User: A helical arginine sits among aromatic and aliphatic side chains on the nucleoid occlusion factor SlmA from Actinobacillus pleuropneumoniae serotype 7. How does this nanobody meet that site?

Target: MIQPTVKMPKKSVKERQQQVLEVLIGLLNSEDGMQRVTTERLAKAVGVSEGALYRYFPSKTKMFEALIERIEQTLTGYINASKRKENTTASTVKAILYTVIEFARKNPGVTRILTGHALMFEDDQLKARVAKFFDGLEFQFANILQMSKLREGKTFEDERALAGYLVNFCEGQFLRLVRSNFSYNQHQHFEKQWALIKPLFE

Starting nanobody: QWQLVESGGGLVQAGGSLRLSCTASGFLVQFDGMGWYRQTAGNEREWVAFISFLNFIKYADSVKGRFTISRDNAKNTVYLQMNSLKPEDTAVYYCAARDANTKRESWGQGTPVTVSS

Predicted starting complex, target first:
């Protein structure tokens, strides 16, 4: 005698896509996060076949692109929070530098992507995507500097050059984090480094 | 010192809606995720929803489709939009945040939600 069964809902494609990305960033965050993430390793960690992964994303390149897009959106939100909270150009720049570097320190997988260490075996278009990420960050800094005239009556000789300097500062910090396996304590160094460059923004 | 400040609780009729807010005293970058729990008298705290720093979202089965968690980093705030409320949703709702480094959880004081028939 067969009893009726209640049909249980299964995970949607969106839920599976989220699961794949969450597992991917988790592998990149781990102590083995410098090792290549193969589709076999990812499928095993998700608990599906490799074929099933490709039903959720057409390629590993698309998985990384989706992660980089989420990183970009998250960081833009933090930058906008700093813009709202800070009253001067200098304090806004300081808050953004601190926040960007702290985000990288707390998120090894993110930093390994942004330095290219997690992309060594991946399609070269991902390196271009990361370059675009940093172009966006540079644009954000340049915009803050350009708006200083309206905000405070201040102008800078070359906003784009100064913005590029700030991006180079961030990228240098990211590389130190990766090389130190995230043991580098930027808190002890950040305030002294900021003190040296603060006059450029006053 | 981290503080989480909740708002939006209250009394609502069944079928109604409420929006809970949780604002952190600092930037959300310090947390690897934030979420909502609820508790009725004499029971353990029940997990409701979670949102990670990269907007990975999860819900308890009992609220899926009715509740929506979201995050606004610019405002340092996490929201819980509660729709189609039922009397069994009556509880004290707690915001919680997990420190990315220590993995310790910080909790708000709670905001009571009462859903009348």
């Amino acid at each position: 005698m067969i009893q009726p069964t209640v049909k249980m809902p299964k995970k949607s494609v969106k839920e599976r896509q989220q699961q794949v990305l969450e597992v991917l960033i988790g592998l990149l965050n781990s102590e083995d996060g410098m090792q290549r993430v193969t589709t076999e390793r990812l499928a095993k960690a998700v608990g599906v076949s490799e074929g099933a992964l490709y039903r959720y994303f057409p390629s590993k390149t698309k998985m990384f692109e989706a992660l980089i897009e989420r990183i970009e959106q998250t960081l833009t939100g933090y930058i906008n929070a700093s813009k709202r909270k800070e009253n001067t150009t200098a304090s806004t720049v300081k808050a953004i530098l601190y926040t960007v570097i702290e985000f990288a320190r707390k998120n090894p997988g993110v930093t390994r992507i942004l330095t290219g260490h997690a992309l060594m075996f991946e399609d070269d278009q991902l390196k271009a995507r990361v370059a675009k990420f940093f172009d966006g960050l540079e644009f954000q800094f340049a915009n803050i500097l350009q708006m200083s005239k309206l905000r405070e009556g201040k102008t800078f000789e070359d906003e784009r050059a100064l913005a590029g300097y700030l991006v180079n500062f961030c990228e240098g910090q990211f590389l130190r984090l990766v090389r130190s396996n995230f043991s580098y304590n930027q808190h002890q160094h950040f305030e002294k480094q900021w003190a040296l460059i603060k006059p450029l923004f006053e | 010192q981290w503080q989480l400040v909740e708002s939006g609780g209250g009394l609502v009729q069944a079928g109604g809606s409420l929006r809970l807010s949780c604002t952190a005293s600092g930037f959300l970058v310090q947390f690897d995720g934030m979420g909502w729990y609820r508790q009725t008298a004499g029971n353990e705290r029940e997990w409701v929803a979670f949102i990670s720093f990269l907007n990975f979202i999860k819900y308890a089965d009992s609220v899926k489709g009715r509740f929506t968690i979201s995050r606004d980093n610019a405002k340092n705030t996490v929201y819980l939009q509660m729709n189609s409320l039922k009397p069994e949703d009556t509880a004290v709702y707690y915001c919680a945040a997990r420190d990315a480094n220590t993995k310790r959880e910080s909790w708000g004081q709670g905001t009571p939600v009462t859903v009348s028939s």

Advisor: All structures and binding outcomes here are computed predictions, not measurements. Numbering runs sequentially along each chain, without an antibody scheme.

That arginine, target Arg70, hydrogen-bonds to the backbone of binder Leu54 and Asn55 in CDR2. Binder Phe56 lies against target Gln18, Leu21, Glu22 and Arg70, while CDR1 reaches target Tyr78 and CDR3 meets target Lys106. This design is our first reference.

User: Is a mutant with leucine in place of Gln30, threonine in place of Ile57 and glycine in place of Asn101 beneficial, detrimental or neutral?

Advisor: Neutral, as predicted, so the reference stays. In a different pose, binder Leu30 meets target Tyr78, Glu102 and Phe103, where glutamine only grazed Lys106. Binder position 57 loses its backbone hydrogen bond to target Gln18, and position 101 leaves target Lys106. Gains and losses may cancel.

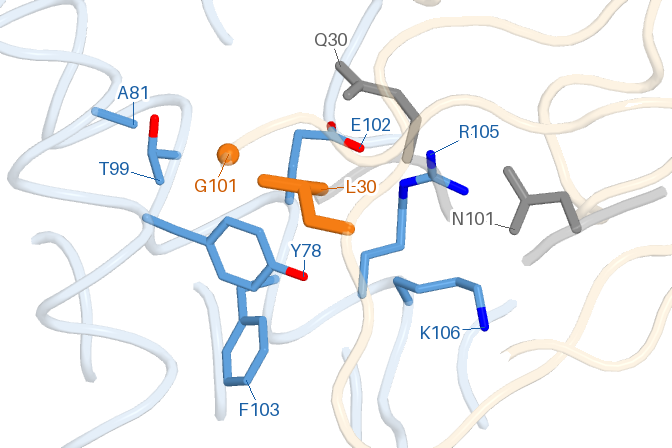
Leucine at 30 and glycine at 101 near target Tyr78, Phe103 and Lys106, with old side chains gray, new ones orange and target residues blue. The close-ups each come from a single predicted structure, whose polar contacts are dashed; a bond that most other predictions lack is treated as absent in the text.

User: Consider lysine in place of Gln30. Does it raise, lower or preserve binding?

Advisor: It sharply lowers predicted binding, leaving no reliable pose. This CDR1 glutamine's faint contact with target Lys106 doesn't explain so large a loss.

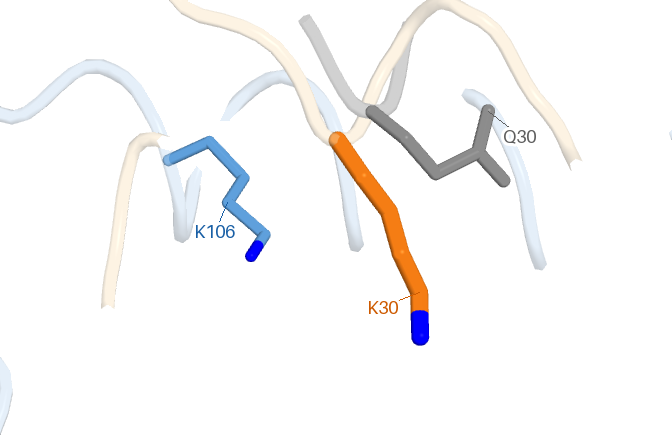
Lysine in place of Gln30, with target Lys106.

User: Is it neutral to put threonine in place of Val29, histidine in place of Phe56 and aspartate in place of Asn101?

Advisor: No, it's predicted to be very detrimental, with no dependable pose. The edits put polarity or charge where the binder touched target Tyr78, Leu21 and Lys106, respectively, but this mutant cannot apportion blame.

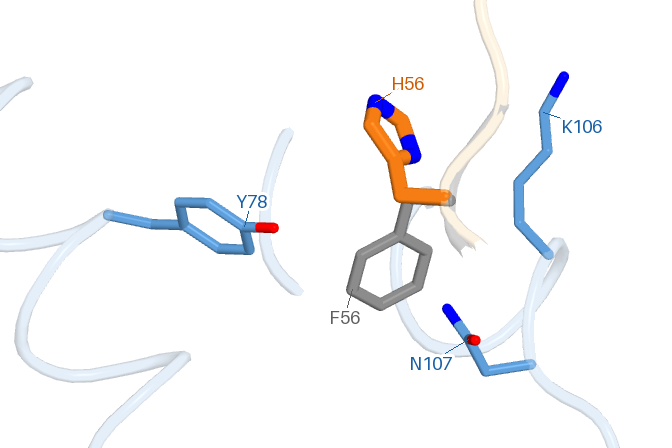
Histidine in place of Phe56, with the old binder overlaid on the new pose and target Tyr78, Lys106 and Asn107 drawn.

User: Which label fits serine in place of Ile57: beneficial, detrimental or neutral?

Advisor: Neutral in the prediction. This CDR2 residue bonds to target Gln18 through its backbone, which serine also does.

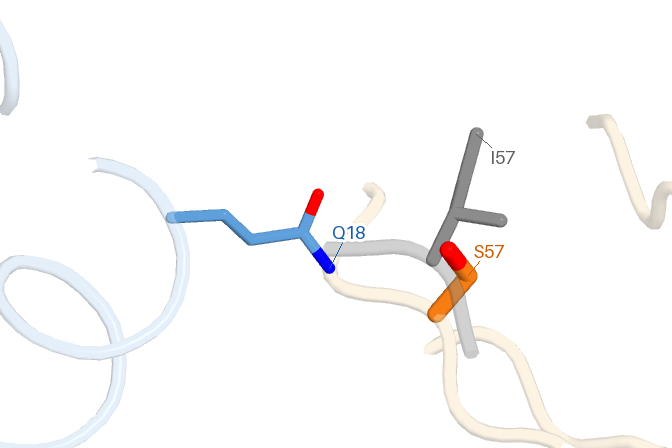
Serine in place of Ile57, with target Gln18.

User: Does glutamine in place of Asn101 raise, lower or preserve binding?

Advisor: It preserves predicted binding. This CDR3 residue trades contact with target Lys106 for a hydrogen bond to neighbouring Arg105, while binder Leu54 loses its bond to target Arg70. The reference stays.

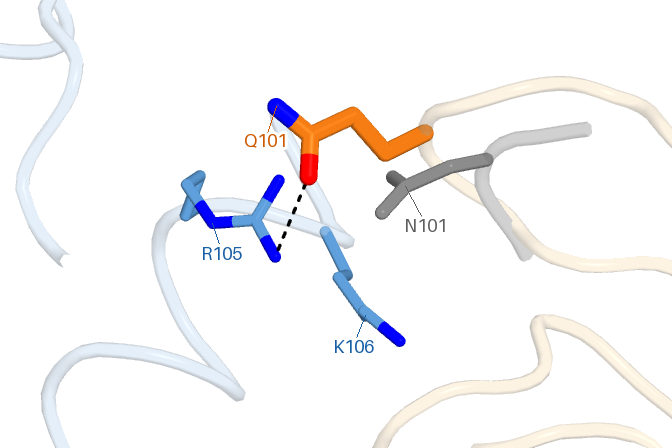
Glutamine in place of Asn101, with target Arg105 and Lys106.

User: Is histidine in place of Phe56 neutral on its own?

Advisor: No, computed binding is far worse, and the pose becomes uncertain. The smaller, more polar ring probably cannot replace phenylalanine against target Leu21 and the carbon stretches of Gln18, Glu22 and Arg70.

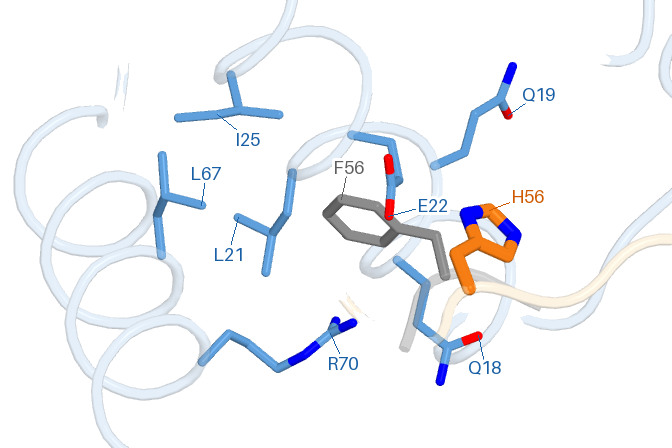
Histidine in place of Phe56, with target Gln18, Leu21, Glu22 and Arg70.

User: How would you label lysine in place of Phe56?

Advisor: Strongly detrimental in the prediction, again without a trustworthy pose. Lysine could in principle pair with target Glu22, but both replacements suggest this spot needs a broad nonpolar face.

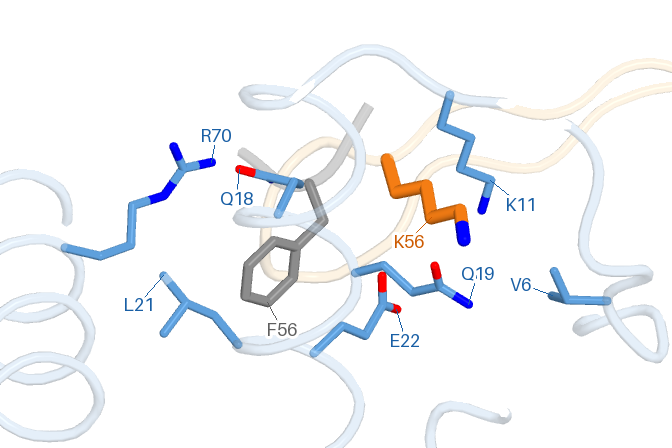
Lysine in place of Phe56, with target Gln18, Leu21, Glu22 and Arg70.

User: Consider methionine in place of Phe53. What happens to binding?

Advisor: Predicted binding rises, and this mutant becomes the reference. The CDR2 residue keeps target Phe103 and Asn107, adds Lys106, and moves its backbone hydrogen bond from target Thr74 to Tyr78. A flexible side chain may help accommodate the accompanying shift in pose.

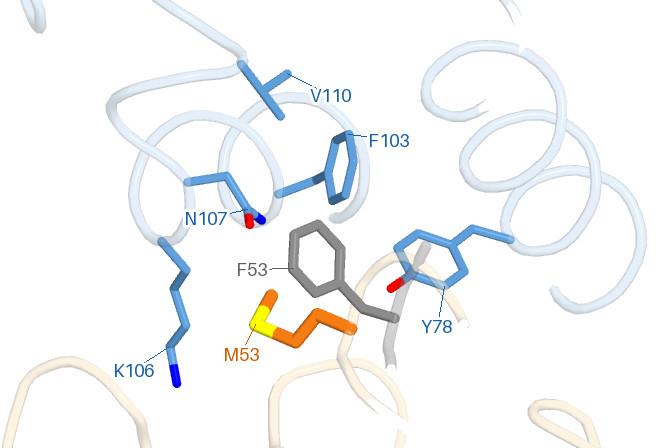
Methionine in place of Phe53, with target Tyr78, Phe103, Lys106 and Asn107.

User: Is phenylalanine in place of Lys58 a neutral change?

Advisor: No, it's predicted to be highly beneficial, and it joins Met53 in the reference. At this CDR2 position, a salt bridge to target Glu22 gives way to a ring lying against Gln18, Gln19 and Glu22. Covering that helix may be worth more than an exposed charge pair. The pose also shifts, bringing binder Tyr37 to the target's N-terminus.

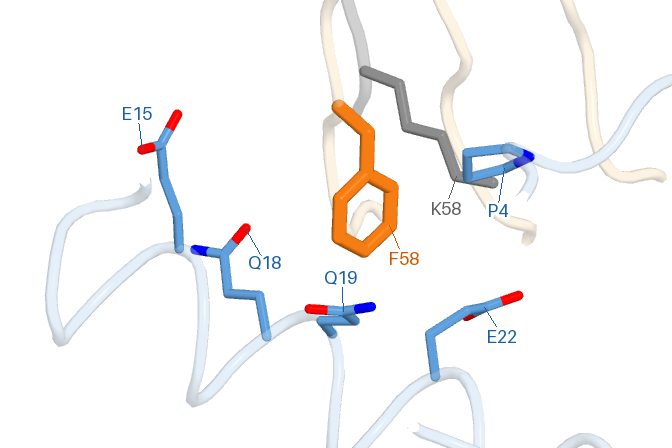
Phenylalanine in place of Lys58, with target Gln18, Gln19 and Glu22.

User: Choose a label for tyrosine in place of binder Lys103.

Advisor: Detrimental, by the prediction. The CDR3 lysine only brushes target Asn29, and tyrosine merely skims the same area. Binder Tyr37 and Phe50 lose target Ile2, which may matter, though the local contacts don't explain why.

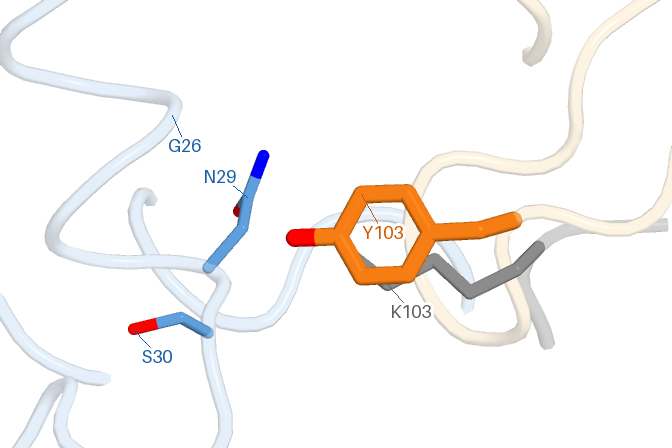
Tyrosine in place of binder Lys103, with target Gly26, Asn29 and Ser30.

User: Does isoleucine in place of Leu54 raise, lower or preserve binding?

Advisor: It lowers modelled binding. The residue keeps target Arg70 and Phe103 and gains Ile25, but loses Ile71 and Thr74. Contacts with the target's N-terminus also go. Branching nearer the backbone may fit less well between these helices.

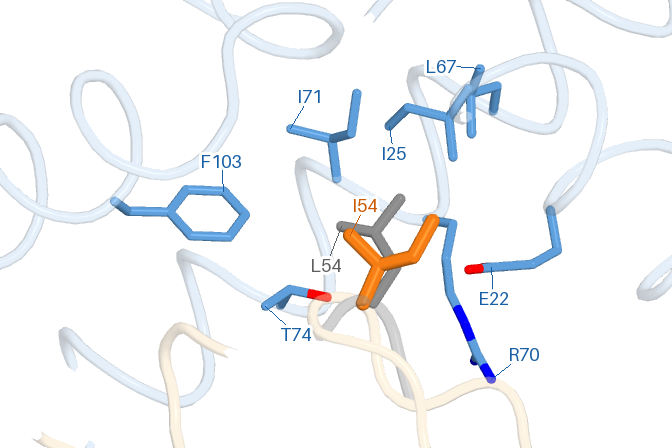
Isoleucine in place of Leu54, with target Ile25, Arg70, Ile71 and Thr74.

User: Is it neutral to combine aspartate in place of Leu28, lysine in place of Gln30 and phenylalanine in place of Met53?

Advisor: No, it's slightly beneficial in the prediction, and all three enter the reference. Binder Asp28 grazes target Tyr98, where leucine had no lasting contact. Binder Lys30 holds target Tyr78 as glutamine did, and the restored Phe53 adds target Ile25 and Val110.

No single edit can take the credit. Lys30 and Phe53 each fared worse in earlier comparisons, so their surroundings appear to matter.

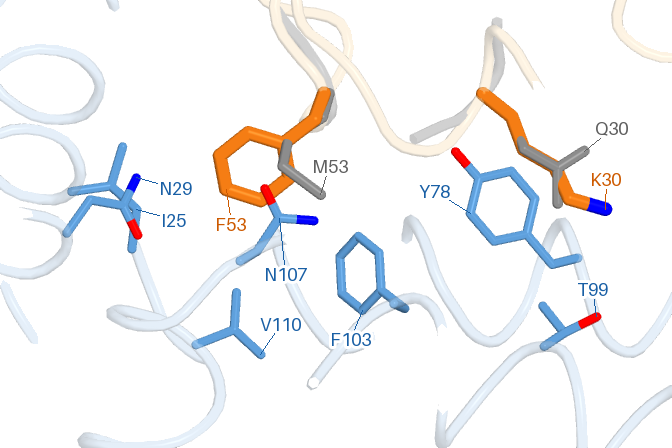
Phenylalanine at 53 and lysine at 30, with target Ile25, Tyr78, Phe103 and Val110.

User: Is aspartate in place of Gly33 beneficial, detrimental or neutral?

Advisor: Neutral, as computed, and not kept. The CDR1 glycine had no stable contact, whereas aspartate sits near the like charge of target Glu22. New packing by binder Phe31, Trp47 and Phe50 may offset the repulsion.

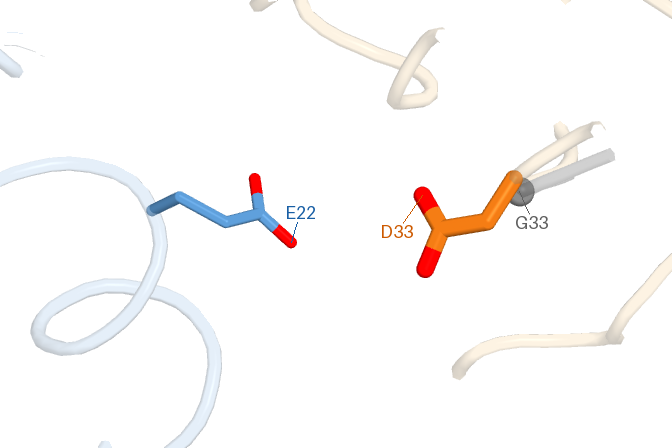
Aspartate in place of Gly33, with target Glu22.

User: Consider tyrosine in place of binder Arg98. Does binding change?

Advisor: Predicted binding is preserved. Neither side chain at this CDR3 position steadily engages the target, and contacts gained elsewhere bring no clear advantage.

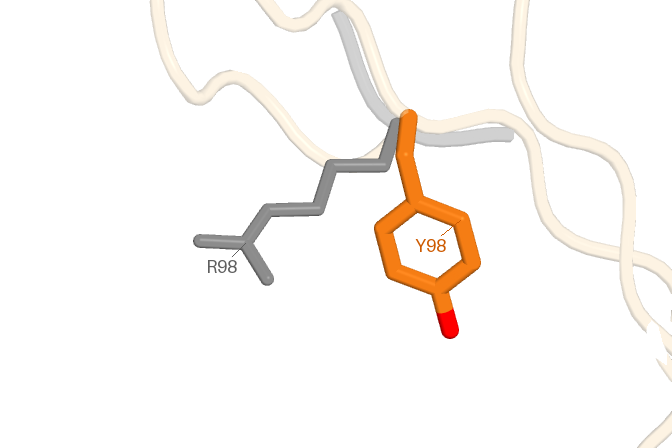
Tyrosine in place of binder Arg98, with no target residue near enough to draw.

User: Is glycine in place of Asn101 neutral by itself?

Advisor: Yes, it's predicted to be neutral. Packing against target Lys106 and Pro108 disappears, as does a hydrogen bond to Arg105. The bond between the binder's backbone and that of target Lys106 survives, so the side chain seems dispensable.

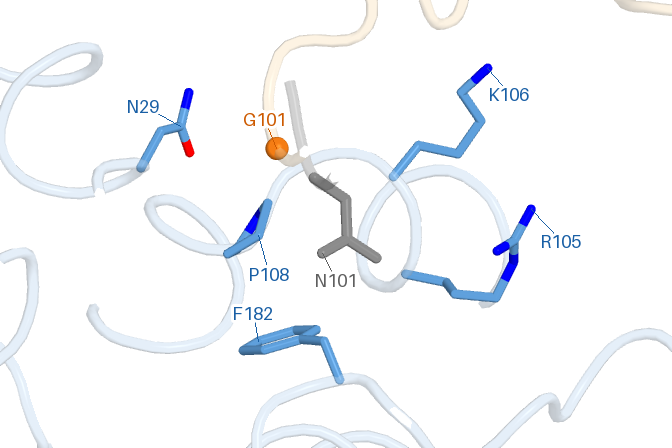
Glycine in place of Asn101, with target Arg105, Lys106 and Pro108.

User: Which label suits glycine in place of Lys30?

Advisor: Strongly detrimental to predicted binding. The backbone still bonds to target Tyr78, but packing against it is gone, and binder Asp99 loses its salt bridge to target Lys106. Glycine may both remove useful surface and loosen CDR1.

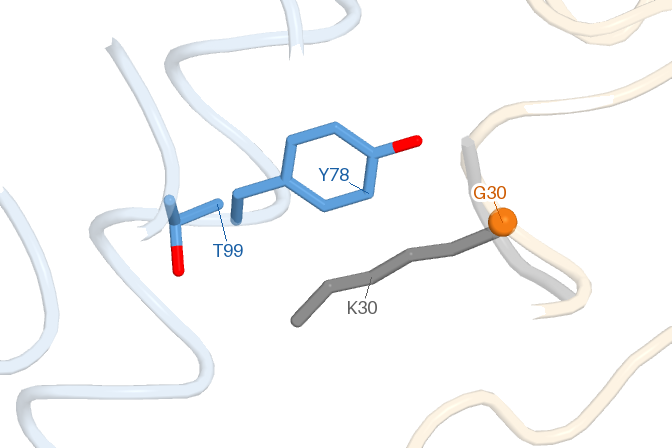
Glycine in place of Lys30, with target Tyr78 and Thr99.

User: Does leucine in place of Ile57 raise, lower or preserve binding?

Advisor: It preserves computed binding, so the reference stays. Isoleucine now only grazes target Gln18, and leucine makes no lasting contact, consistent with a side chain that contributes little.

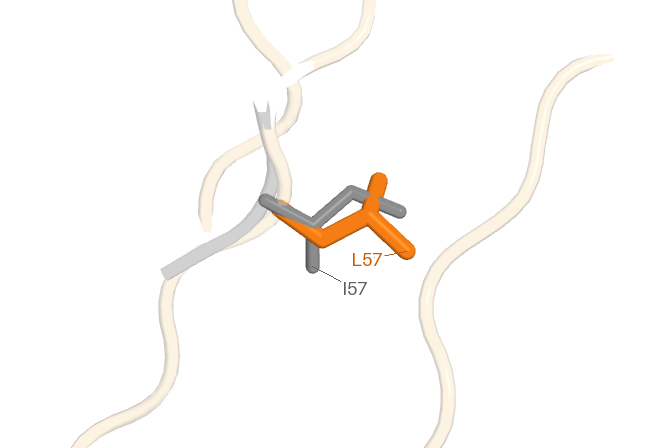
Leucine in place of Ile57, with no target residue near enough to draw.

User: Which design is best overall, and what does this target want?

Advisor: The best carries Asp28, Lys30 and Phe58, with position 53 back to phenylalanine. Its predicted binding is far better than the start's, and its interface is confidently modelled.

Final nanobody: QWQLVESGGGLVQAGGSLRLSCTASGFDVKFDGMGWYRQTAGNEREWVAFISFLNFIFYADSVKGRFTISRDNAKNTVYLQMNSLKPEDTAVYYCAARDANTKRESWGQGTPVTVSS

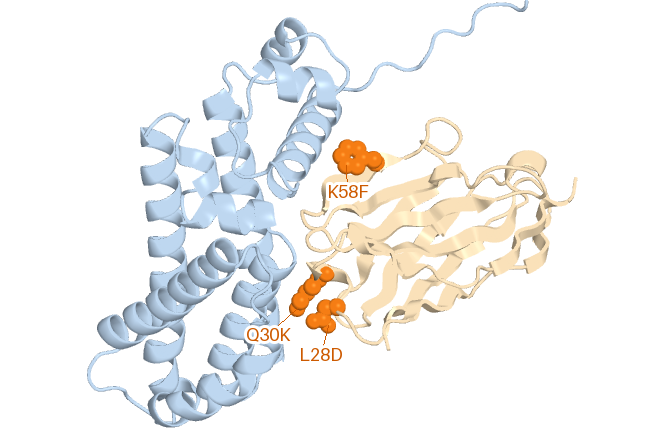
The final complex, with the target pale blue, the binder pale orange and side chains that differ from the start as orange spheres.

The predictions favor a largely nonpolar CDR2. Binder Phe56 and Phe58 cover the target helix from Gln18 to Glu22, and binder Leu54 fits against target Ile25 and Ile71 while its backbone holds Arg70. Binder position 53 takes phenylalanine or methionine, depending on context, against target Phe103.

In the final pose, they also favor a side chain at binder position 30 that can rest on target Tyr78. Binder Phe31 lies against target Phe103, and binder Asp32 and Asp99 pair with target Lys106, though no edit tests those three. Binder positions 33, 57, 98 and 101 tolerate the single edits tried.

The predictions disfavor histidine or lysine at binder position 56, isoleucine at 54, glycine at 30 and tyrosine at 103, as well as lysine at 30 in the otherwise unchanged starting design.